The target is a MarR family winged helix-turn-helix transcriptional regulator from Ancylobacter. The site spans several helices and their connecting loops, where arginines and lysines surround patches of nonpolar surface.

Target sequence: MKDGFDKKIGQRLHHVARLQRALAARRLQDVGLFPGQETVLKLLCESDGRTMSELAAALKVRPPTASKTVGRLSAQGLLVRRASEGDARLVRVHLTEEGRHRAEAIDAISDSIEDTMTAGLDGKDRRRFRKMLRKIDRNLSAQLGAATTEADEDAEDAAEEETA

The starting design is an 88-residue minibinder: GPTDEDLAATGEEVLLMIRQAPDPELMEEYAPYAIQFLRQEFGLDDESAAQILDLLREYWYNGLSQDEAERRFVRIMREFLRRNGLDQ

The predicted pose of the binder on its target:
């Protein structure tokens, strides 16, 4: 049953990816966030001072819904609303200091999951696995017409292998 | 109490959580988080939680439109609030 499916690399990738995302959702809940809320914090880290309409568009929800999400995060002390400098009627959303700290905690979740995933793999194993994944990425990206940066990363991995 | 518009916006928030799932297995793990969100926000009872869970599955598996899912969400929440004396 499950063992038959485990022989295919594609099925193993699907299963591991599902577990990774499930763990990420659990860790987000531990820091007081539900799935989707971290997107607001991340967007503001990349470009602070977005309007409600811009946040709604990025989340693919209607503006009243984005406003409700912002309100919940504001009640947690993570966001503030401010009038725009160029138009006092236009409200922009900004991260607070605690909001930036919470965004850093979200990034740390990624690092923590990486550490958990790679436990028991030494540096050579991790480099080989990354290289294998990049080759798979190249094969699939070519079929989909997607861009890739594998050439630069392959050169970096070759240099690392020399020093291992 | 919350207006129908407030409840519709909450419904869209819950549907957004479900849209984060890329596959059925993860959708089934995200649905309890959506229920937990509603329990924390409204003190949702088990009957209403079961109705919301059925709604989320109909949305995900059976192609219930965004608008229809939101309208059904509002109806379920309005009935829950009314039963508990929280409906204004």
């Amino acid at each position: 049953m499950k063992d038959g499916f485990d022989k295919k690399i594609g099925q193993r990738l699907h299963h591991v990816a599902r577990l990774q995302r499930a763990l990420a959702a659990r860790r987000l809940q531990d820091v007081g966030l539900f799935p989707g809320q971290e997107t607001v914090l991340k967007l503001l880290c990349e470009s602070d001072g977005r309007t409600m309409s811009e946040l709604a568009a990025a989340l693919k929800v209607r503006p009243p819904t984005a406003s409700k999400t912002v309100g919940r995060l504001s009640a947690q002390g993570l966001l503030v609303r401010r009038a725009s400098e160029g138009d006092a009627r236009l409200v922009r959303v900004h991260l607070t200091e605690e909001g930036r700290h919470r965004a850093e905690a979200i990034d740390a979740i990624s690092d923590s999951i990486e550490d958990t995933m790679t436990a028991g793999l030494d540096g050579k194993d991790r480099r080989r696995f990354r290289k294998m994944l990049r080759k798979i990425d190249r094969n699939l990206s070519a079929q989909l017409g997607a861009a890739t940066t594998e050439a630069d990363e392959d050169a970096e991995d070759a240099a690392e292998e020399e020093t291992a | 109490g919350p207006t129908d518009e407030d409840l519709a916006a909450t419904g869209e928030e819950v549907l957004l959580m479900i849209r984060q799932a890329p596959d059925p297995e993860l959708m089934e793990e995200y649905a309890p988080y959506a229920i937990q969100f509603l329990r924390q926000e409204f003190g949702l009872d088990d009957e209403s939680a079961a109705q919301i869970l059925d709604l989320l599955r109909e949305y995900w598996y059976n192609g219930l439109s965004q608008d229809e899912a939101e309208r059904r969400f509002v109806r379920i929440m309005r009935e829950f609030l009314r039963r508990n004396g929280l409906d204004q």

Its first two helices and the loop between them make most of the contacts. Every structure and binding change here is predicted by computer, not measured in the lab.

## Trial 1: Position 36

Q: Binder Gln36, in helix 2, hydrogen bonds to target Gln29 and packs against target Phe34. Is Q36M tolerated without loss of predicted affinity?

A: Yes, predicted affinity is about the same. Methionine keeps the Phe34 contact and gives up the hydrogen bond, which suggests that bond is dispensable. The starting design stays in place.

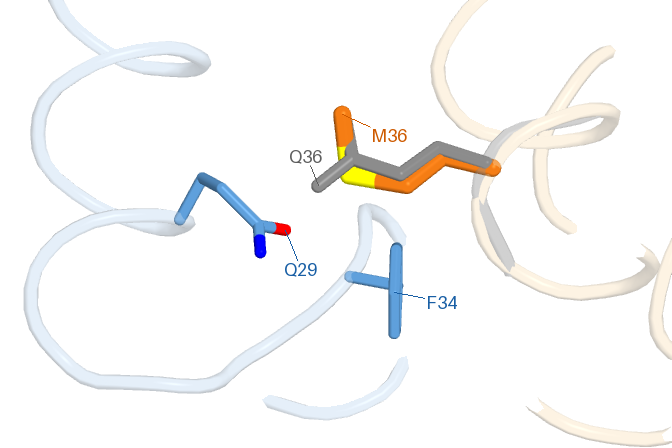
Q36M with target Gln29 and Phe34, with the old side chain gray, the new one orange and target residues blue, as in all close-ups. Each close-up shows one of several predicted models, with close polar atoms joined by dashes; the text goes by what most predictions agree on, which may be fewer bonds.

## Trial 2: Position 12

Q: Binder Glu12, in helix 1, lies against the target's Val61, Arg62 and Thr65. It forms a salt bridge with Arg62 and hydrogen bonds to that residue's backbone and to Thr65. How does E12Q compare with the best design so far?

A: It falls short in predicted affinity, and no reliable binding arrangement emerges. Glutamine has nearly the same shape but no charge, so the salt bridge probably matters. Glu12 stays.

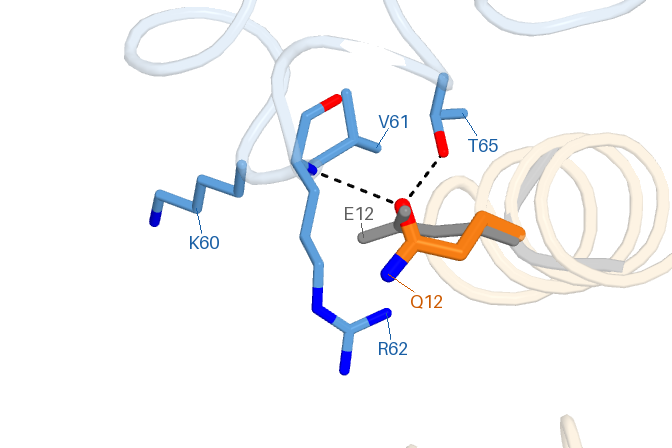
E12Q with target Lys60, Val61, Arg62 and Thr65.

## Trial 3: Position 12 again

Q: E12F replaces the same binder glutamate, with its links to target Arg62 and Thr65, by an aromatic ring. Is that favorable?

A: No, predicted binding weakens and the binder's placement is uncertain. Phenylalanine offers neither a charge nor side-chain hydrogen bonds, and extra nonpolar surface apparently cannot stand in for them. The mutation is dropped.

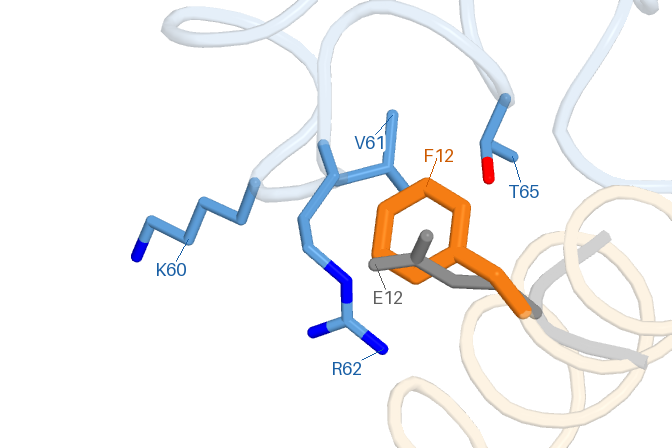
E12F, laid onto the earlier design's pose, with target Lys60, Val61, Arg62 and Thr65.

## Trial 4: Position 13

Q: Binder Glu13, in helix 1, rests against the target's Lys68 and Arg72, forming a salt bridge with Arg72 and a hydrogen bond to Thr69. Does E13L compromise recognition?

A: Yes, predicted recognition suffers, with no dependable model of the complex. Leucine likely leaves this positive, polar patch without a suitable partner, so Glu13 remains.

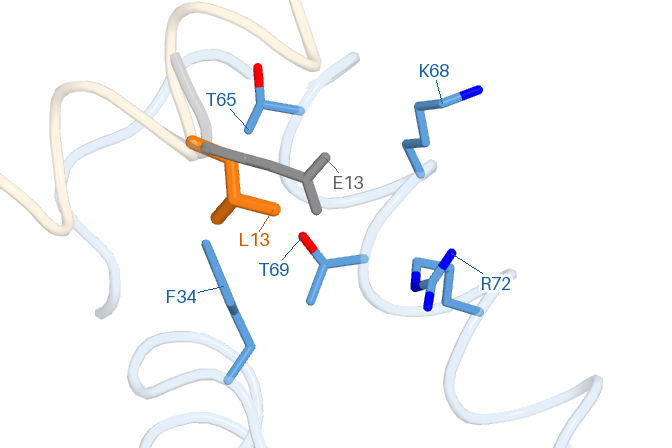
E13L with target Phe34, Thr65, Lys68, Thr69 and Arg72.

## Trial 5: Position 20

Q: Binder Gln20, in helix 1, sits against the target's loop at Pro35 and Gly36. Would Q20W be worth keeping?

A: No, predicted binding declines, and the docking is unresolved. Contact with a glycine means lying close to the target's backbone, where a bulky, rigid tryptophan may not fit.

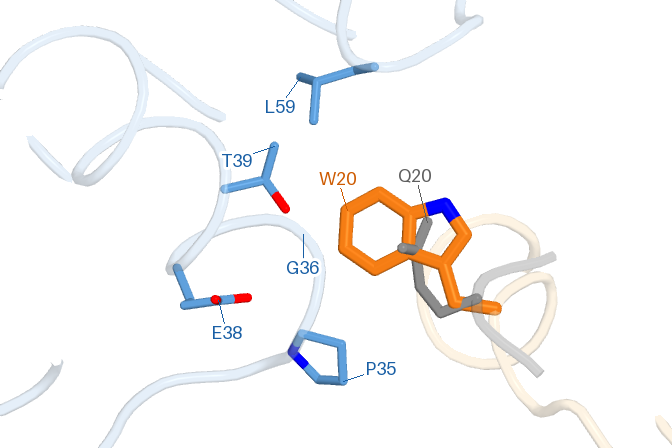
Q20W with target Pro35, Gly36, Glu38, Thr39 and Leu59.

## Trial 6: Position 17

Q: Binder Met17, in helix 1, packs against target Phe34. Is M17V tolerated?

A: No, predicted affinity drops and no clear pose is found. Valine is also hydrophobic, but it is shorter, branched and less suited to a helix. Methionine's flexible reach may be what suits this spot, and it stays.

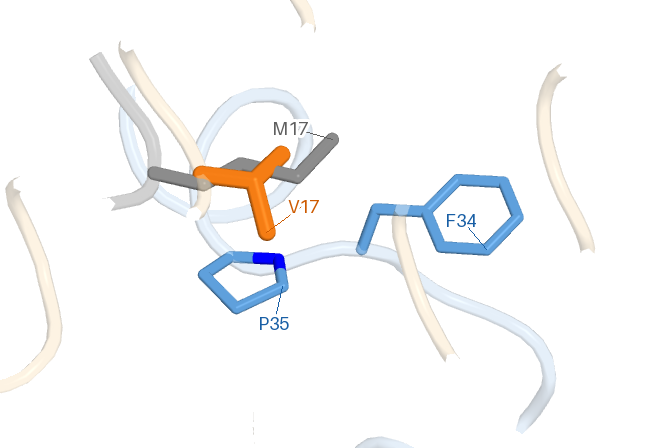
M17V with target Phe34 and Pro35.

## Trial 7: Position 37

Q: Binder Phe37, in helix 2, touches target Phe34 and Arg72. How does F37L compare with the best design so far?

A: It comes out ahead in predicted affinity and is carried forward. Leucine keeps only the Arg72 contact, while binder Thr10 gains packing and a hydrogen bond with target Lys68, and binder Tyr33 reaches target Phe34. Binder Gln36 loses its hydrogen bond to target Gln29, and binder Gln20 eases away from target Gly36. The smaller side chain may let the interface settle differently, though these mixed changes give no clear explanation.

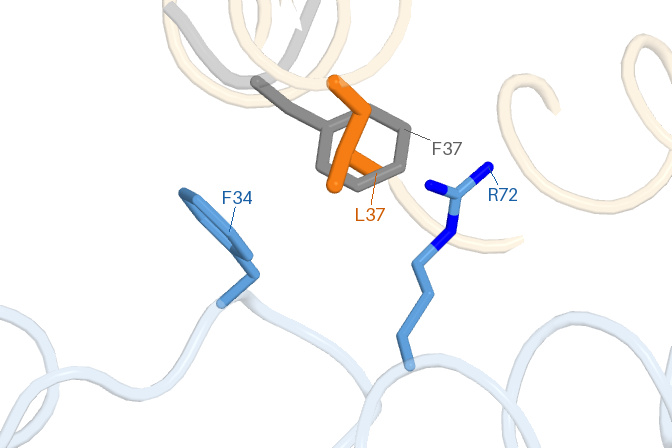
F37L with target Phe34 and Arg72.

## Trial 8: Positions 8, 17, 36 and 70

Q: Binder Met17 and Gln36 both contact target Phe34. Binder Ala8, in helix 1, grazes target Arg62, and binder Glu70, in helix 4, forms a salt bridge with it. Is A8G/M17L/Q36D/E70S favorable?

A: No, predicted binding is far worse, with no trustworthy pose, and the set is discarded. Glycine can loosen a helix, leucine changes the packing shape, aspartate puts a charge near an aromatic ring, and serine cannot form a salt bridge. Any of these could contribute.

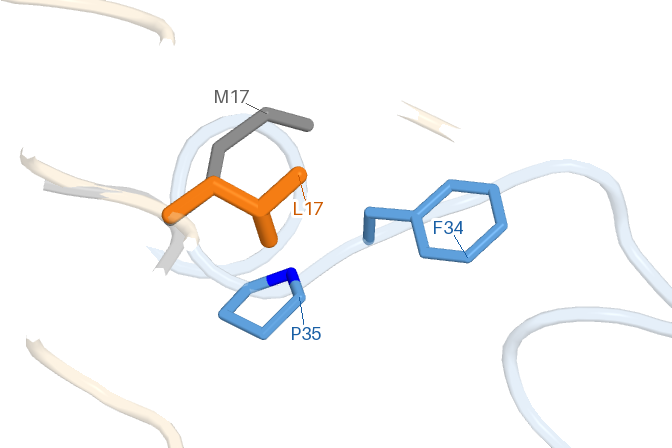
M17L with target Phe34 and Pro35.

## Trial 9: Positions 12, 19, 20 and 23

Q: In helix 1, binder Glu12 grips target Arg62 and Thr65, binder Arg19 hydrogen bonds to the backbone of target Lys60, and binder Gln20 just brushes target Gly36. In the following loop, binder Asp23 touches target Arg18. Does E12D/R19Y/Q20Y/D23T compromise recognition?

A: Yes, predicted recognition falls sharply, and the binder cannot be placed with confidence. Aspartate may be too short for Glu12's network, and the tyrosines may crowd the target's loops, but no single mutation can be blamed. None is kept.

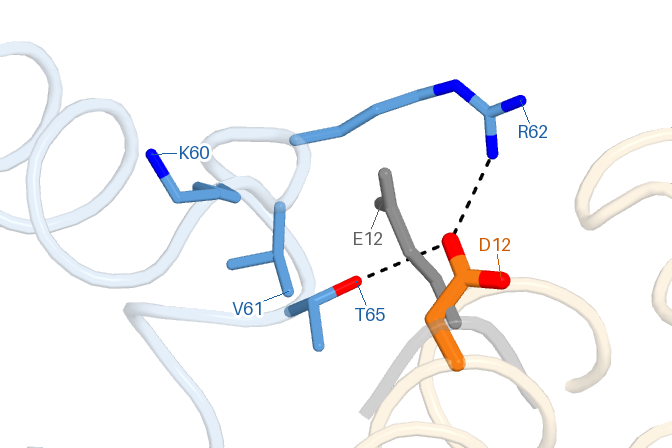
E12D with target Lys60, Val61, Arg62 and Thr65.

## Trial 10: Position 16

Q: Binder Leu16, in helix 1, contacts only target Val61. Would L16F be worth keeping?

A: Yes, predicted binding improves, and it joins the best design so far. Phenylalanine holds on to Val61 and also reaches the target's Gly36 and Leu59. The larger ring seems to fill a nonpolar space that leucine leaves partly empty.

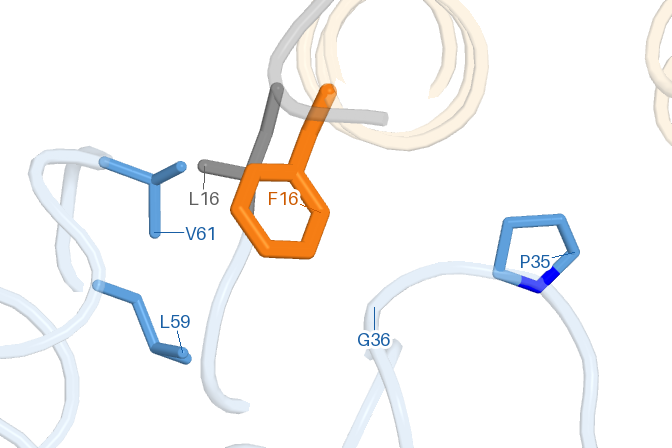
L16F with target Pro35, Gly36, Leu59 and Val61.

## Trial 11: Position 22

Q: Binder Pro22, in the loop after helix 1, leans on target Arg21. Is P22D tolerated?

A: Yes, and predicted affinity even improves, so it is adopted. Aspartate forms a salt bridge with Arg21, and binder Met17 picks up a contact with target Pro35. Giving the arginine an oppositely charged partner is the likely benefit.

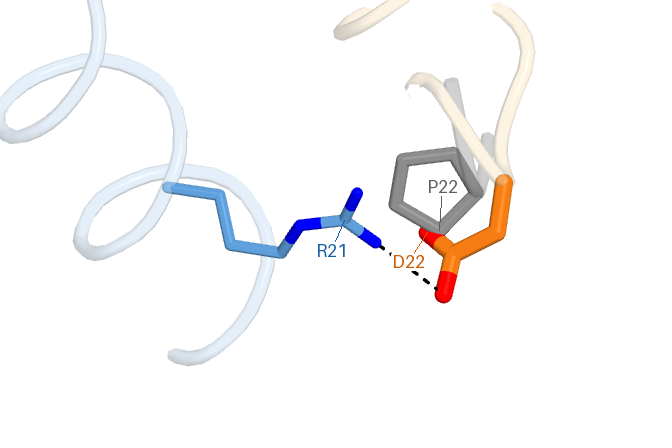
P22D with target Arg21, with the old binder laid onto the new pose.

## Trial 12: Position 41

Q: Binder Glu41, in helix 2, now forms salt bridges with target Lys68 and Arg72. How does E41N compare with the best design so far?

A: It falls far short in predicted affinity and is not kept. Asparagine makes only a hydrogen bond to Arg72, and binder Thr10 also loses its hold on Lys68. In this version of the binder, the acid appears to steady that whole corner.

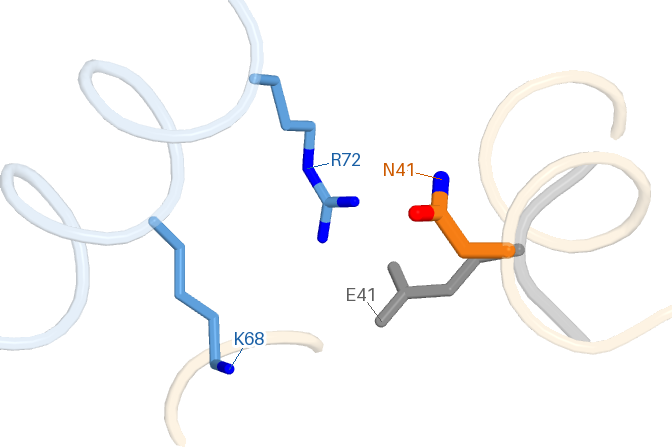
E41N with target Lys68 and Arg72.

## Trial 13: Positions 36, 37, 41 and 42

Q: Along the binder's helix 2, Gln36 touches target Phe34, Leu37 now touches target Phe34 and Arg72, and Glu41 pairs with target Lys68 and Arg72. Binder Phe42 has no lasting target contact. Is Q36L/L37F/E41N/F42Y favorable?

A: Yes, predicted binding improves, and all four are carried forward. Leu36 packs against target Gln29 and Phe34, the restored Phe37 contacts Phe34 and Arg72, and Asn41 hydrogen bonds to Arg72. Tyr42 still has no steady partner on the target. Binder Tyr33 gains contact with target Ala25, while binder Thr10 lets go of Lys68 and binder Glu29 loses a salt bridge to target Arg26.

The set includes E41N, which alone sharply lowered predicted binding, and it undoes the helpful F37L. Better packing around Phe34 may offset the lost salt bridges, but the credit belongs to the combination.

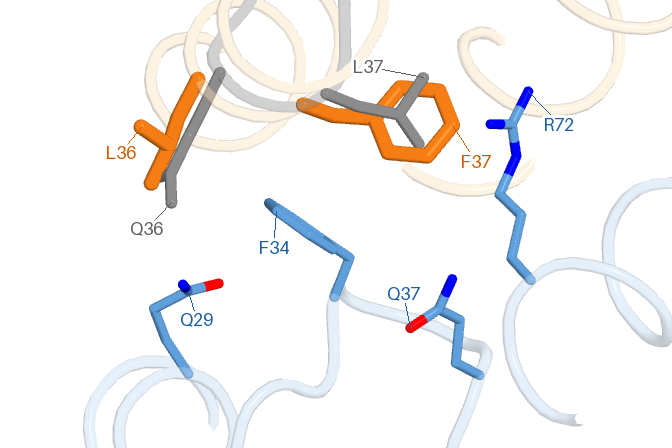
L37F and Q36L with target Gln29, Phe34, Gln37 and Arg72.

## Trial 14: Position 22 again

Q: Binder Asp22 forms the loop's salt bridge with target Arg21. Does D22I compromise recognition?

A: Yes, predicted recognition weakens, so Asp22 stays. Isoleucine touches more of the target, namely His14, Ala17, Arg18 and Arg21, but the salt bridge is gone and binder Glu29 loses contact with target Ala22. On this arginine-rich surface, a matching charge seems worth more than wider nonpolar contact.

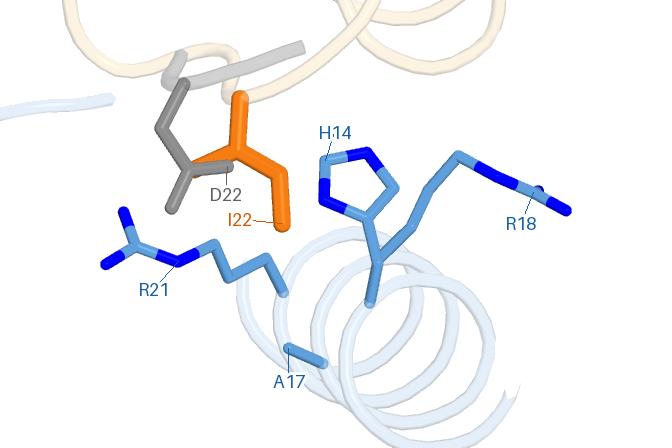
D22I with target His14, Ala17, Arg18 and Arg21.

## Trial 15: Position 33

Q: Binder Tyr33, in helix 2, packs against the target's Ala25, Gln29 and Pro35. Would Y33E be worth keeping?

A: No, predicted binding declines steeply, and no convincing complex is modelled. Glutamate removes a broad ring and probably strands a charge on an uncharged patch.

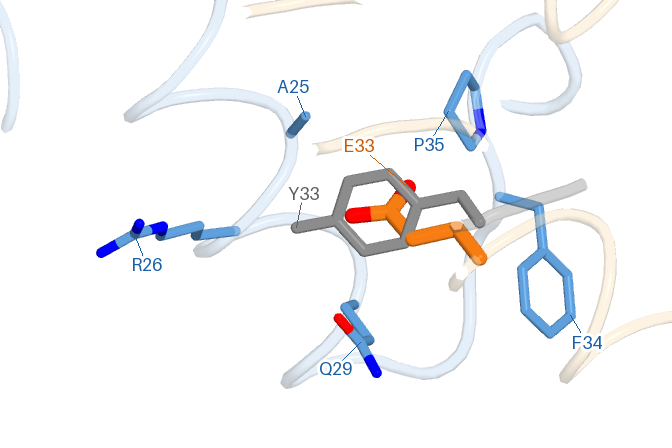
Y33E with target Ala25, Arg26, Gln29, Phe34 and Pro35.

## What this target wants

The best design overall comes from trial 13 and differs from the start by L16F/P22D/Q36L/E41N/F42Y. Its interface is modelled with confidence, and its predicted binding is far better than the starting design's.

Final sequence: GPTDEDLAATGEEVLFMIRQADDPELMEEYAPYAILFLRQNYGLDDESAAQILDLLREYWYNGLSQDEAERRFVRIMREFLRRNGLDQ

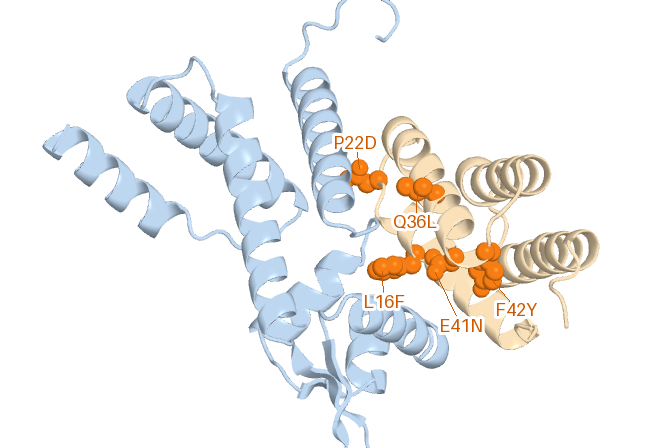
The whole final complex, with the target pale blue, the binder pale orange and side chains that differ from the start as orange spheres.

The predictions favor acids placed against the target's arginines: binder Glu12 at Arg62, Glu13 at Arg72 and Asp22 at Arg21. Binder Glu25 and Glu70 add salt bridges to target Arg18 and Arg62, though neither is tested alone.

Between those charges, the predictions favor well-fitted nonpolar surface. Binder Phe16 reaches target Leu59 and Val61, while binder Met17, Tyr33, Leu36 and Phe37 cover the patch around target Phe34 and Pro35. The preferences at binder positions 37 and 41 appear to depend on their neighbors, and Asn41 is supported only alongside its companion mutations.

The changes to avoid, by these predictions, are removing the charge at binder positions 12, 13 or 22, shortening Met17 to valine, putting tryptophan at position 20, and replacing the ring of Tyr33 with an acid.